Student: The target is a DUF4364 domain-containing protein from Acidobacteriota.

Its sequence is: MDVYRKILVKLYEVTGGKQSNTVDFIDLVKGEGFYPSYDDILKQLTESAWITETSKQDSVQITHWGVKEAKKALAGGGVNSRELERNANRLKSEIKEFLVMTEEFVADLSEEKFKEVDKKLAVVKKAIDKLKPNF

The starting minibinder is: QNLSKEEQRLYREALIVIQKNLIRRIKELIAKSGGKNEELKDILREAEIILEVLEKGPDLKSMLRMYFQIRKIQAEVARQAQ

Structure prediction before any mutation:
């Protein structure tokens, strides 16, 4: 889940999805640890019409479009997060096996062992490639 | 985009005219639906907030962001008017 949807979801949670609730957006973004990106976050969420700036400086309300997008992010984020975690754990496992294979190669500097290391490197690359679409 | 103070004032006044006309059209569509279109009611409330902010004299960056919101509302109103 990207930073924009993370902030939108937090806004949805603190407002209870009630569009009349006004929120101090600086405090919300700071509380989530993204204050250096505040201006960009405000710009992107406003331009997407997910939030509306109010008369009070740095205060916002979630829109009905923002509520729809937050619900969509919550419904999809759990499944994508499990799959992402699963693929990351697989990469970690493949790296451990690659290390073992390199240790075996150091212990036996043969063409056969080198070929096994080279073959295993291709497997690690495939595990990385599975993660690339998420970044 | 470096606009003079006078150009910014004219831009704000143009957005206010557009927004007032848009609010009137939304109210007309809600009335035509017999008051039953909940999405248009949400859009109306959101449009009224934008107008309130415009009338308070926001800076240029805020007005540029609001322009994109106004365009999104215009497109949705046009879609619902079909």
């Amino acid at each position: 889940m990207d930073v924009y949807r993370k902030i939108l979801v937090k806004l949805y949670e603190v407002t209870g999805g009630k569009q009349s609730n006004t929120v101090d957006f600086i405090d919300l973004v700071k509380g989530e640890g993204f204050y250096p990106s505040y201006d960009d976050i405000l710009k992107q969420l406003t331009e997407s019409a997910w939030i509306t700036e109010t008369s009070k400086q740095d205060s916002v309300q979630i829109t009905h479009w923002g509520v729809k997008e937050a619900k969509k992010a919550l419904a999809g984020g759990g499944v994508n997060s499990r799959e992402l975690e699963r693929n990351a754990n697989r990469l970690k496992s493949e790296i451990k096996e690659f290390l073992v294979m390199t240790e075996e190669f150091v212990a036996d500097l043969s063409e056969e062992k080198f070929k096994e290391v080279d073959k295993k490197l291709a497997v690690v690359k495939k595990a990385i490639d599975k993660l690339k679409p998420n970044f | 985009q470096n606009l003079s103070k006078e150009e910014q004032r004219l831009y704000r006044e143009a957005l206010i005219v557009i927004q007032k006309n848009l609010i009137r059209r939304i109210k007309e569509l809600i009335a035509k639906s017999g008051g039953k279109n909940e999405e248009l009611k949400d859009i109306l409330r959101e449009a009224e907030i934008i107008l309130e902010v415009l009338e308070k004299g926001p800076d240029l960056k805020s007005m540029l962001r609001m322009y994109f919101q106004i365009r999104k509302i215009q497109a949705e109103v046009a879609r619902q008017a079909q």

All structures and binding changes here are computational predictions, not laboratory measurements.

What happens with phenylalanine in place of the binder's Glu46, glutamine in place of Glu52 and arginine in place of Lys72?

Tutor: Predicted binding is greatly reduced. In the starting design, binder Glu46 lies against target Thr63 and hydrogen-bonds to the backbone and side chain of target His64. Binder Glu52 grazes target Ser55, and binder Lys72 rests on target Ala49. Phenylalanine cannot make those hydrogen bonds, but the variant has no reliable pose, and the blame cannot be divided among its mutations.

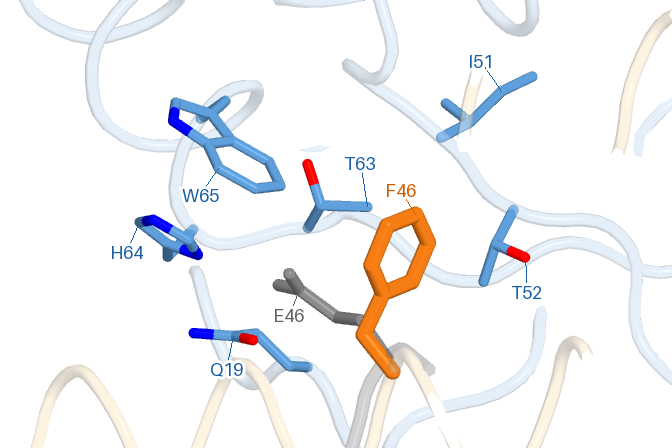
Phenylalanine (orange) in place of binder Glu46 (gray), with target residues including Thr63, His64 and Trp65 in blue. These views use one predicted model apiece and draw its polar contacts as dashes; a bond that most other predictions lack is treated as absent in the text.

Student: Back on the starting design, what about lysine in place of Arg65?

Tutor: Predicted affinity decreases sharply. Arg65, on the binder's third helix, lies across the target's helical residues Leu42, Lys43 and Thr46 and forms a salt bridge with target Glu53. The lysine variant cannot be placed with confidence. Since the charge is kept, arginine's longer reach and broad guanidinium group probably matter.

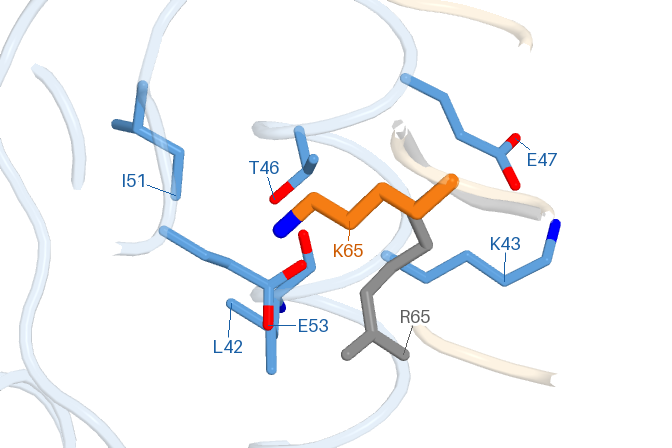
Lysine in place of binder Arg65, overlaid on the earlier pose, with target Leu42, Lys43, Thr46 and Glu53.

Student: And histidine in place of Lys56?

Tutor: Predicted binding is improved, making this the best design so far. Either side chain, on the binder's second helix, sits against Ser55 in a target loop, so the contacts do not explain the gain.

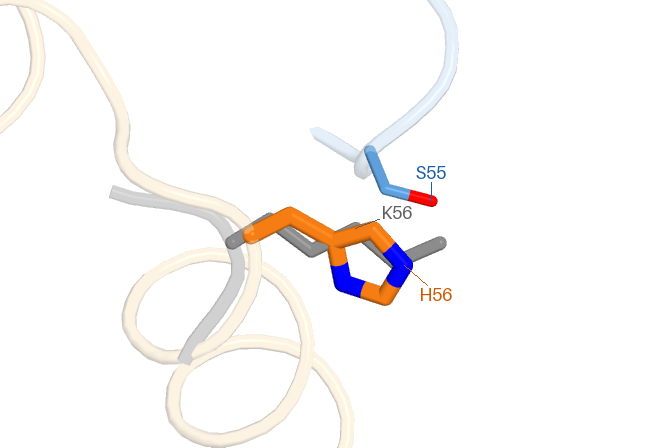
Histidine in place of binder Lys56, beside target Ser55.

Student: Keeping His56, what if the binder has aspartate in place of Glu46, tryptophan in place of Glu52 and arginine in place of Gln69?

Tutor: It is predicted to bind far more weakly, with no dependable pose. Binder Gln69 ordinarily touches target Ala49 and hydrogen-bonds to a target strand, at Thr52 and the backbone of Ile51. Arginine may not fit there, aspartate may be too short to reach target His64, and tryptophan adds bulk while removing a charge. Any of these could contribute.

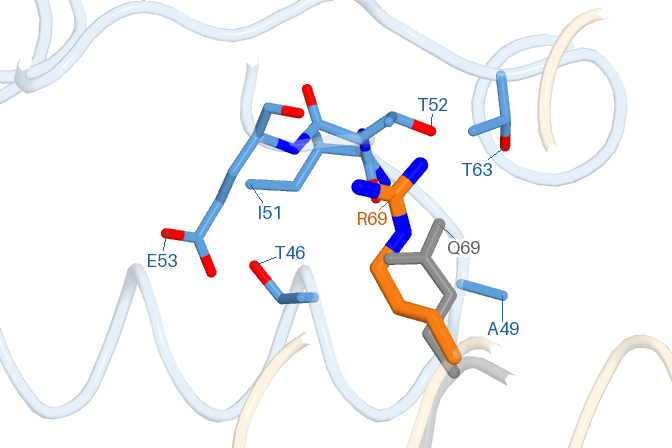
Arginine in place of binder Gln69, overlaid on the earlier pose, with target Ala49, Ile51 and Thr52.

Student: How does histidine in place of the binder's Ile50 fare?

Tutor: There is a large decrease in predicted affinity, and the arrangement of the complex becomes uncertain. Ile50 only brushes target Thr52, which hardly accounts for so much. Perhaps a polar ring fits poorly where a hydrophobic side chain helps hold the binder's helices together.

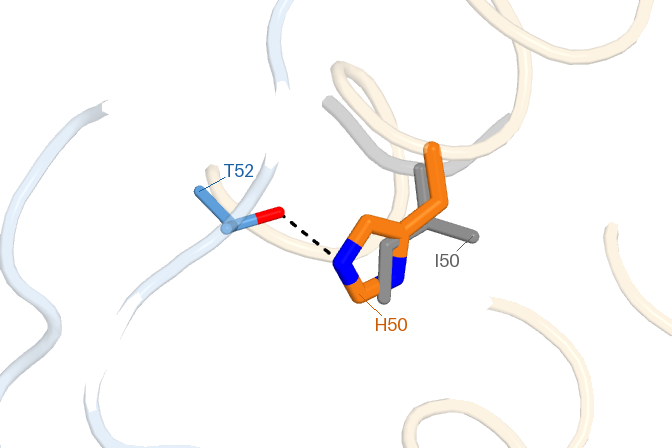
Histidine in place of binder Ile50, near target Thr52.

Student: What about asparagine in place of Ser62, methionine in place of Arg65 and serine in place of Lys72?

Tutor: Predicted binding is much reduced. In the best design so far, binder Ser62 hydrogen-bonds to target Glu53, the salt-bridge partner of binder Arg65, while binder Lys72 lies over target Ser48 and Ala49. Uncharged methionine cannot keep that bridge, which is a plausible cause, but there is no trustworthy pose and the other mutations may share the blame.

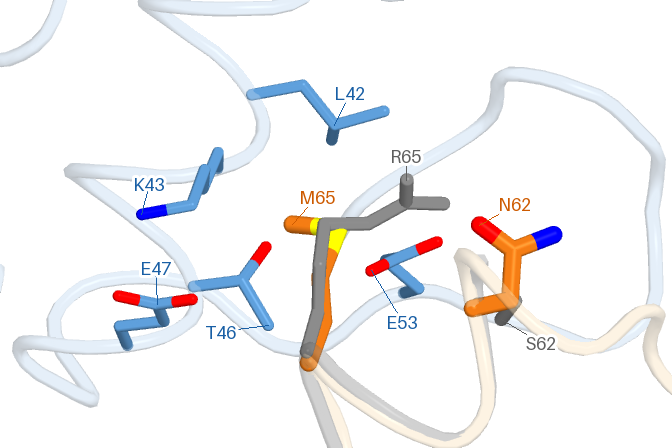
Methionine in place of binder Arg65 and asparagine in place of Ser62, overlaid on the earlier pose, with target Lys43, Thr46 and Glu53.

Student: What does glutamine in place of Glu52 do by itself?

Tutor: This variant is predicted to bind much more weakly, and no convincing complex emerges. Binder Glu52's faint contact with target Ser55 does not explain that. Glutamine is nearly the same size, so the negative charge may matter. This mutation alone might have been enough to undo the first variant.

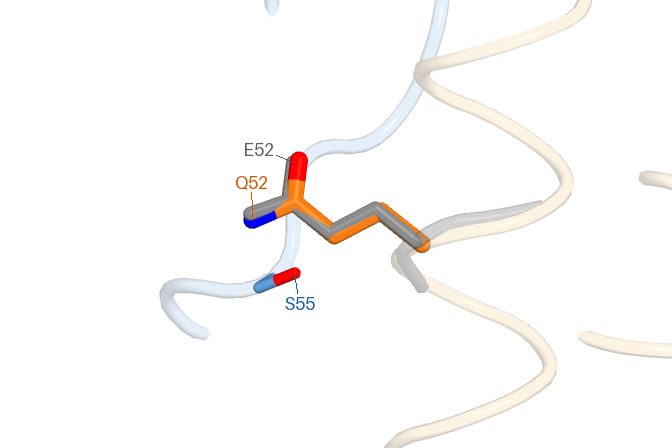
Glutamine in place of binder Glu52, near target Ser55.

Student: And lysine in place of Ser62?

Tutor: Predicted affinity increases, and Lys62 joins His56 in the best design so far. Where serine hydrogen-bonds to target Glu53, lysine lies along that residue and hydrogen-bonds to the backbone of target Thr54. Its length probably lets it reach this loop, and its positive charge should suit the nearby glutamate. Elsewhere, binder Lys72 trades its packing against target Ser48 for a hydrogen bond to that residue's backbone.

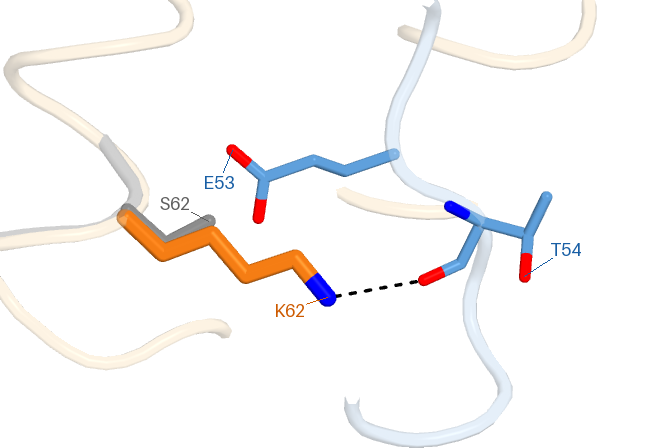
Lysine in place of binder Ser62, with the earlier binder overlaid on the new pose, beside target Glu53 and Thr54.

Student: On that design, what about phenylalanine in place of Glu46 alone?

Tutor: Predicted binding is strongly reduced. The ring settles against target Thr52 and Thr63, but the hydrogen bonds to target His64 disappear. The binder also shifts, and its Arg65 loses touch with target Lys43. Hydrophobic contact seems a poor substitute for a carboxylate that can accept hydrogen bonds at the start of this target helix.

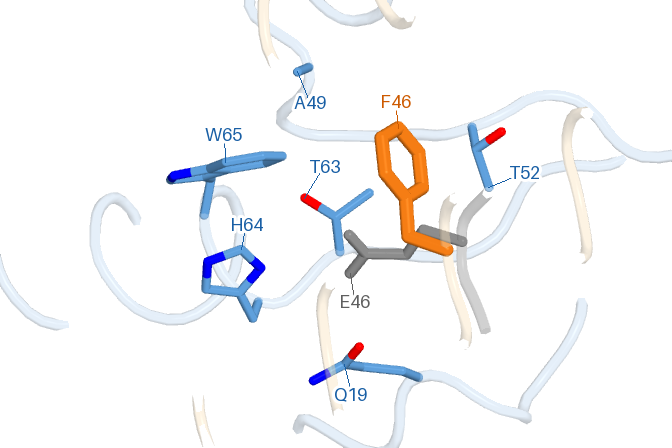
Phenylalanine in place of binder Glu46, with target Thr52, Thr63 and His64.

Student: Suppose the binder takes lysine in place of His56, alanine in place of Tyr67 and alanine in place of Phe68?

Tutor: It is predicted to bind more tightly, and all three mutations are carried forward. Binder Lys56 touches target Ser55, as histidine does. Binder position 67 gives up a glancing contact with target Glu103, while position 68 keeps target Glu47 and loses target Lys96. Binder Lys72 returns to resting on target Ser48, losing its backbone hydrogen bond there and a contact with target Trp65.

These contacts offer no clear reason for the gain. Removing the aromatic rings may let the third helix seat more comfortably, but no single mutation can be credited.

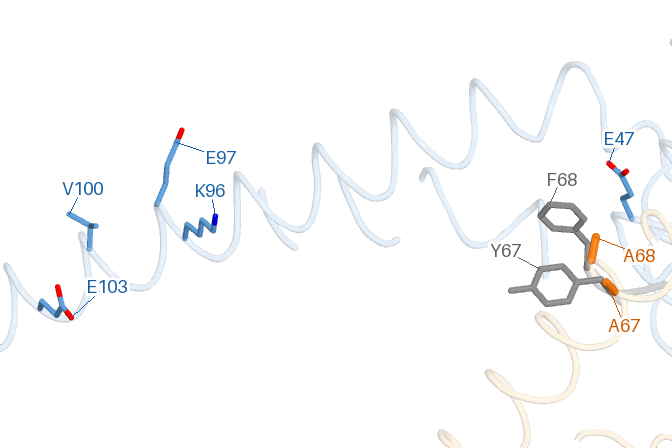
Alanines in place of binder Tyr67 and Phe68, with target Glu47, Lys96 and Glu103.

Student: What follows from serine in place of Glu46, histidine in place of Glu52 and leucine in place of Ala68?

Tutor: Predicted affinity decreases steeply. Binder Ser46 only skims target Thr52 and Thr63, with no hydrogen bonds to target His64. Binder His52 still grazes target Ser55 and binder Leu68 still meets target Glu47, but binder Lys56 comes away from Ser55. The lost hydrogen bonds are a likely cause, although replacing Glu52 is also suspect.

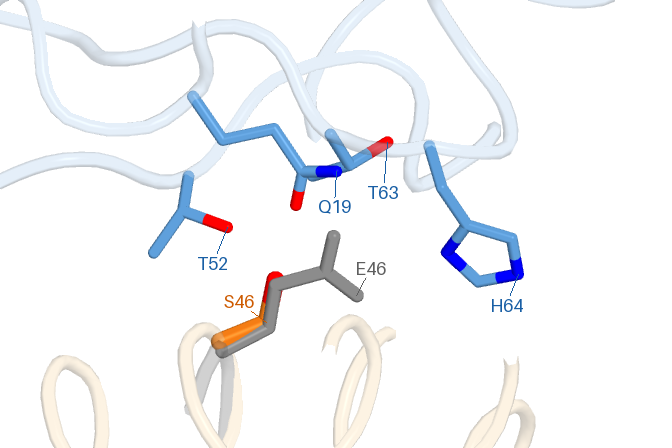
Serine in place of binder Glu46, with target Thr52, Thr63 and His64.

Student: How about alanine in place of Arg65?

Tutor: The variant is predicted to bind far more weakly. Alanine still touches target Thr46, but it cannot reach Leu42 or Lys43 or form the salt bridge with Glu53. Binder Lys62 also loses its hydrogen bond to the backbone of target Thr54. Together with the lysine and methionine variants, this suggests that position 65 needs both arginine's shape and its charge.

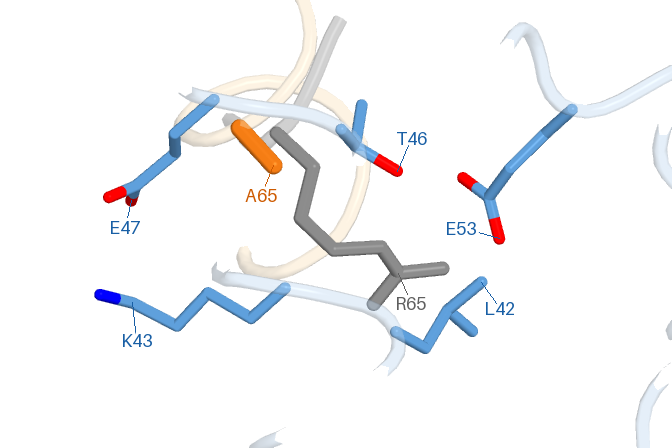
Alanine in place of binder Arg65, with target Leu42, Lys43, Thr46 and Glu53.

Student: And alanine in place of the binder's Asp42?

Tutor: Predicted binding is essentially unchanged. Alanine leans on target His64 just as aspartate does, so the carboxylate appears dispensable here, unlike that of binder Glu46 a helical turn away. The best design so far keeps Asp42.

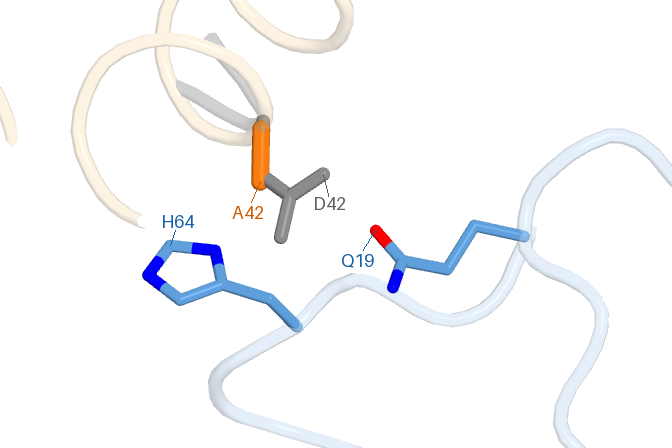
Alanine in place of binder Asp42, with target Gln19 and His64.

Student: What does aspartate in place of Arg45 do?

Tutor: Predicted affinity stays about the same. Binder Arg45 hydrogen-bonds to Gln19 in a target loop, whereas aspartate makes no lasting contact with the target. That bond is apparently worth little, perhaps because water can satisfy both partners. Arg45 stays.

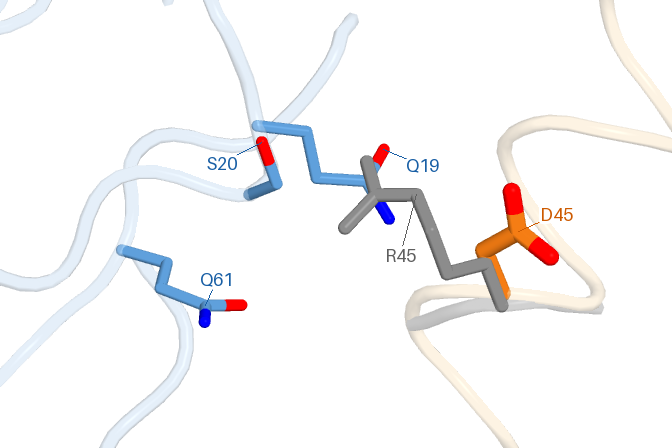
Aspartate in place of binder Arg45, with target Gln19, Ser20 and Gln61.

Student: What about valine in place of Ile43, alanine in place of Arg45 and alanine in place of Lys62?

Tutor: Predicted binding is reduced by a wide margin. Binder Ile43 touches target His64 and Trp65, but the smaller valine reaches only Trp65, and binder Glu39 also parts from His64. Binder Ala45 loses the bond to target Gln19. Binder Ala62 loses the bond to target Thr54 and scarcely meets Glu53. Since position 45 tolerates aspartate, positions 43 and 62 are the likelier causes, though this variant cannot separate them.

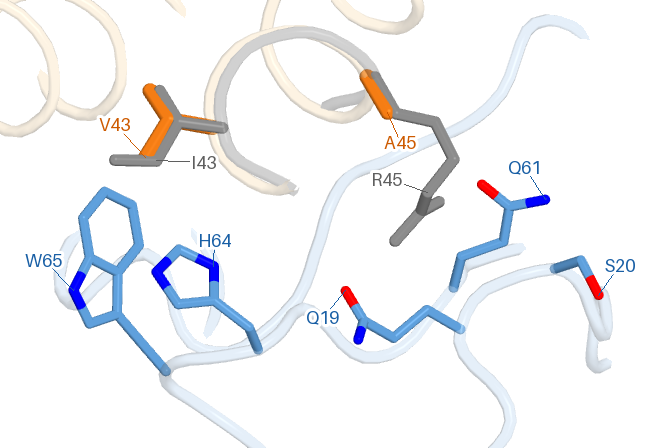
Valine in place of binder Ile43 and alanine in place of Arg45, with target Gln19, His64 and Trp65.

Student: And serine in place of Lys62?

Tutor: Predicted affinity decreases greatly. Serine makes only marginal contact with target Glu53, and the hydrogen bond to the backbone of target Thr54 is gone. This agrees with the earlier gain from the opposite mutation and suggests that lysine's reach, and perhaps its charge, matter here.

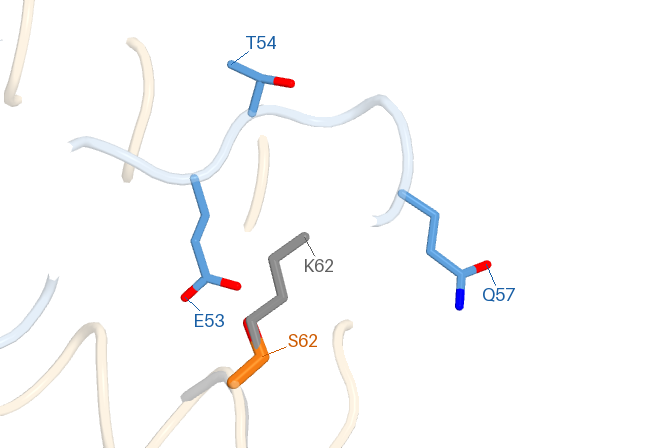
Serine in place of binder Lys62, with target Glu53, Thr54 and Gln57.

Student: Which design comes out best overall?

Tutor: The one with lysine in place of Ser62 and alanines in place of Tyr67 and Phe68, with position 56 back at its starting lysine. It is predicted to bind far more tightly than the starting design, and its interface is modelled with confidence.

Its sequence is: QNLSKEEQRLYREALIVIQKNLIRRIKELIAKSGGKNEELKDILREAEIILEVLEKGPDLKKMLRMAAQIRKIQAEVARQAQ

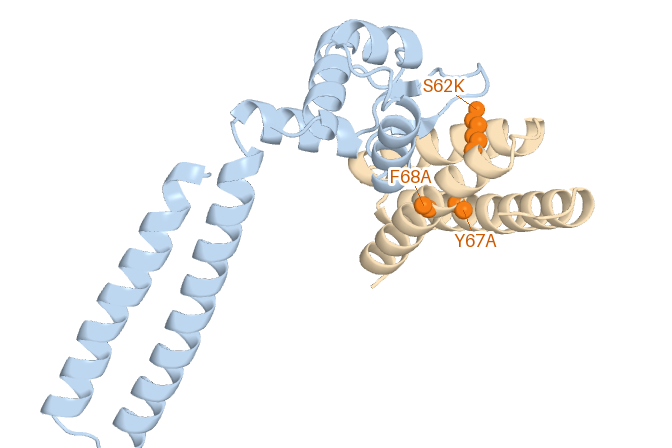
The final complex, with the target pale blue, the binder pale orange and the side chains that differ from the start as orange spheres.

Student: So what does this target want from a binder?

Tutor: The predictions favor long, charged side chains at two sites. Binder Glu46 hydrogen-bonds to target His64, while binder Arg65 and Lys62 gather around target Glu53, with the lysine reaching the backbone of Thr54. Around them, binder Gln69 hydrogen-bonds to the target strand, and binder Ile43 and Ile73 give target Trp65 hydrophobic neighbours, though none of these is tested alone.

The predictions also favor keeping binder Ile50 and Glu52, despite their faint contacts. Alanines suit binder positions 67 and 68, at least together and alongside Lys56, and positions 42 and 45 show some freedom. They argue against shortening or neutralizing binder Glu46, Lys62 or Arg65, putting an aromatic ring at position 46, or assuming that a similar side chain, such as lysine for arginine, will do the same job.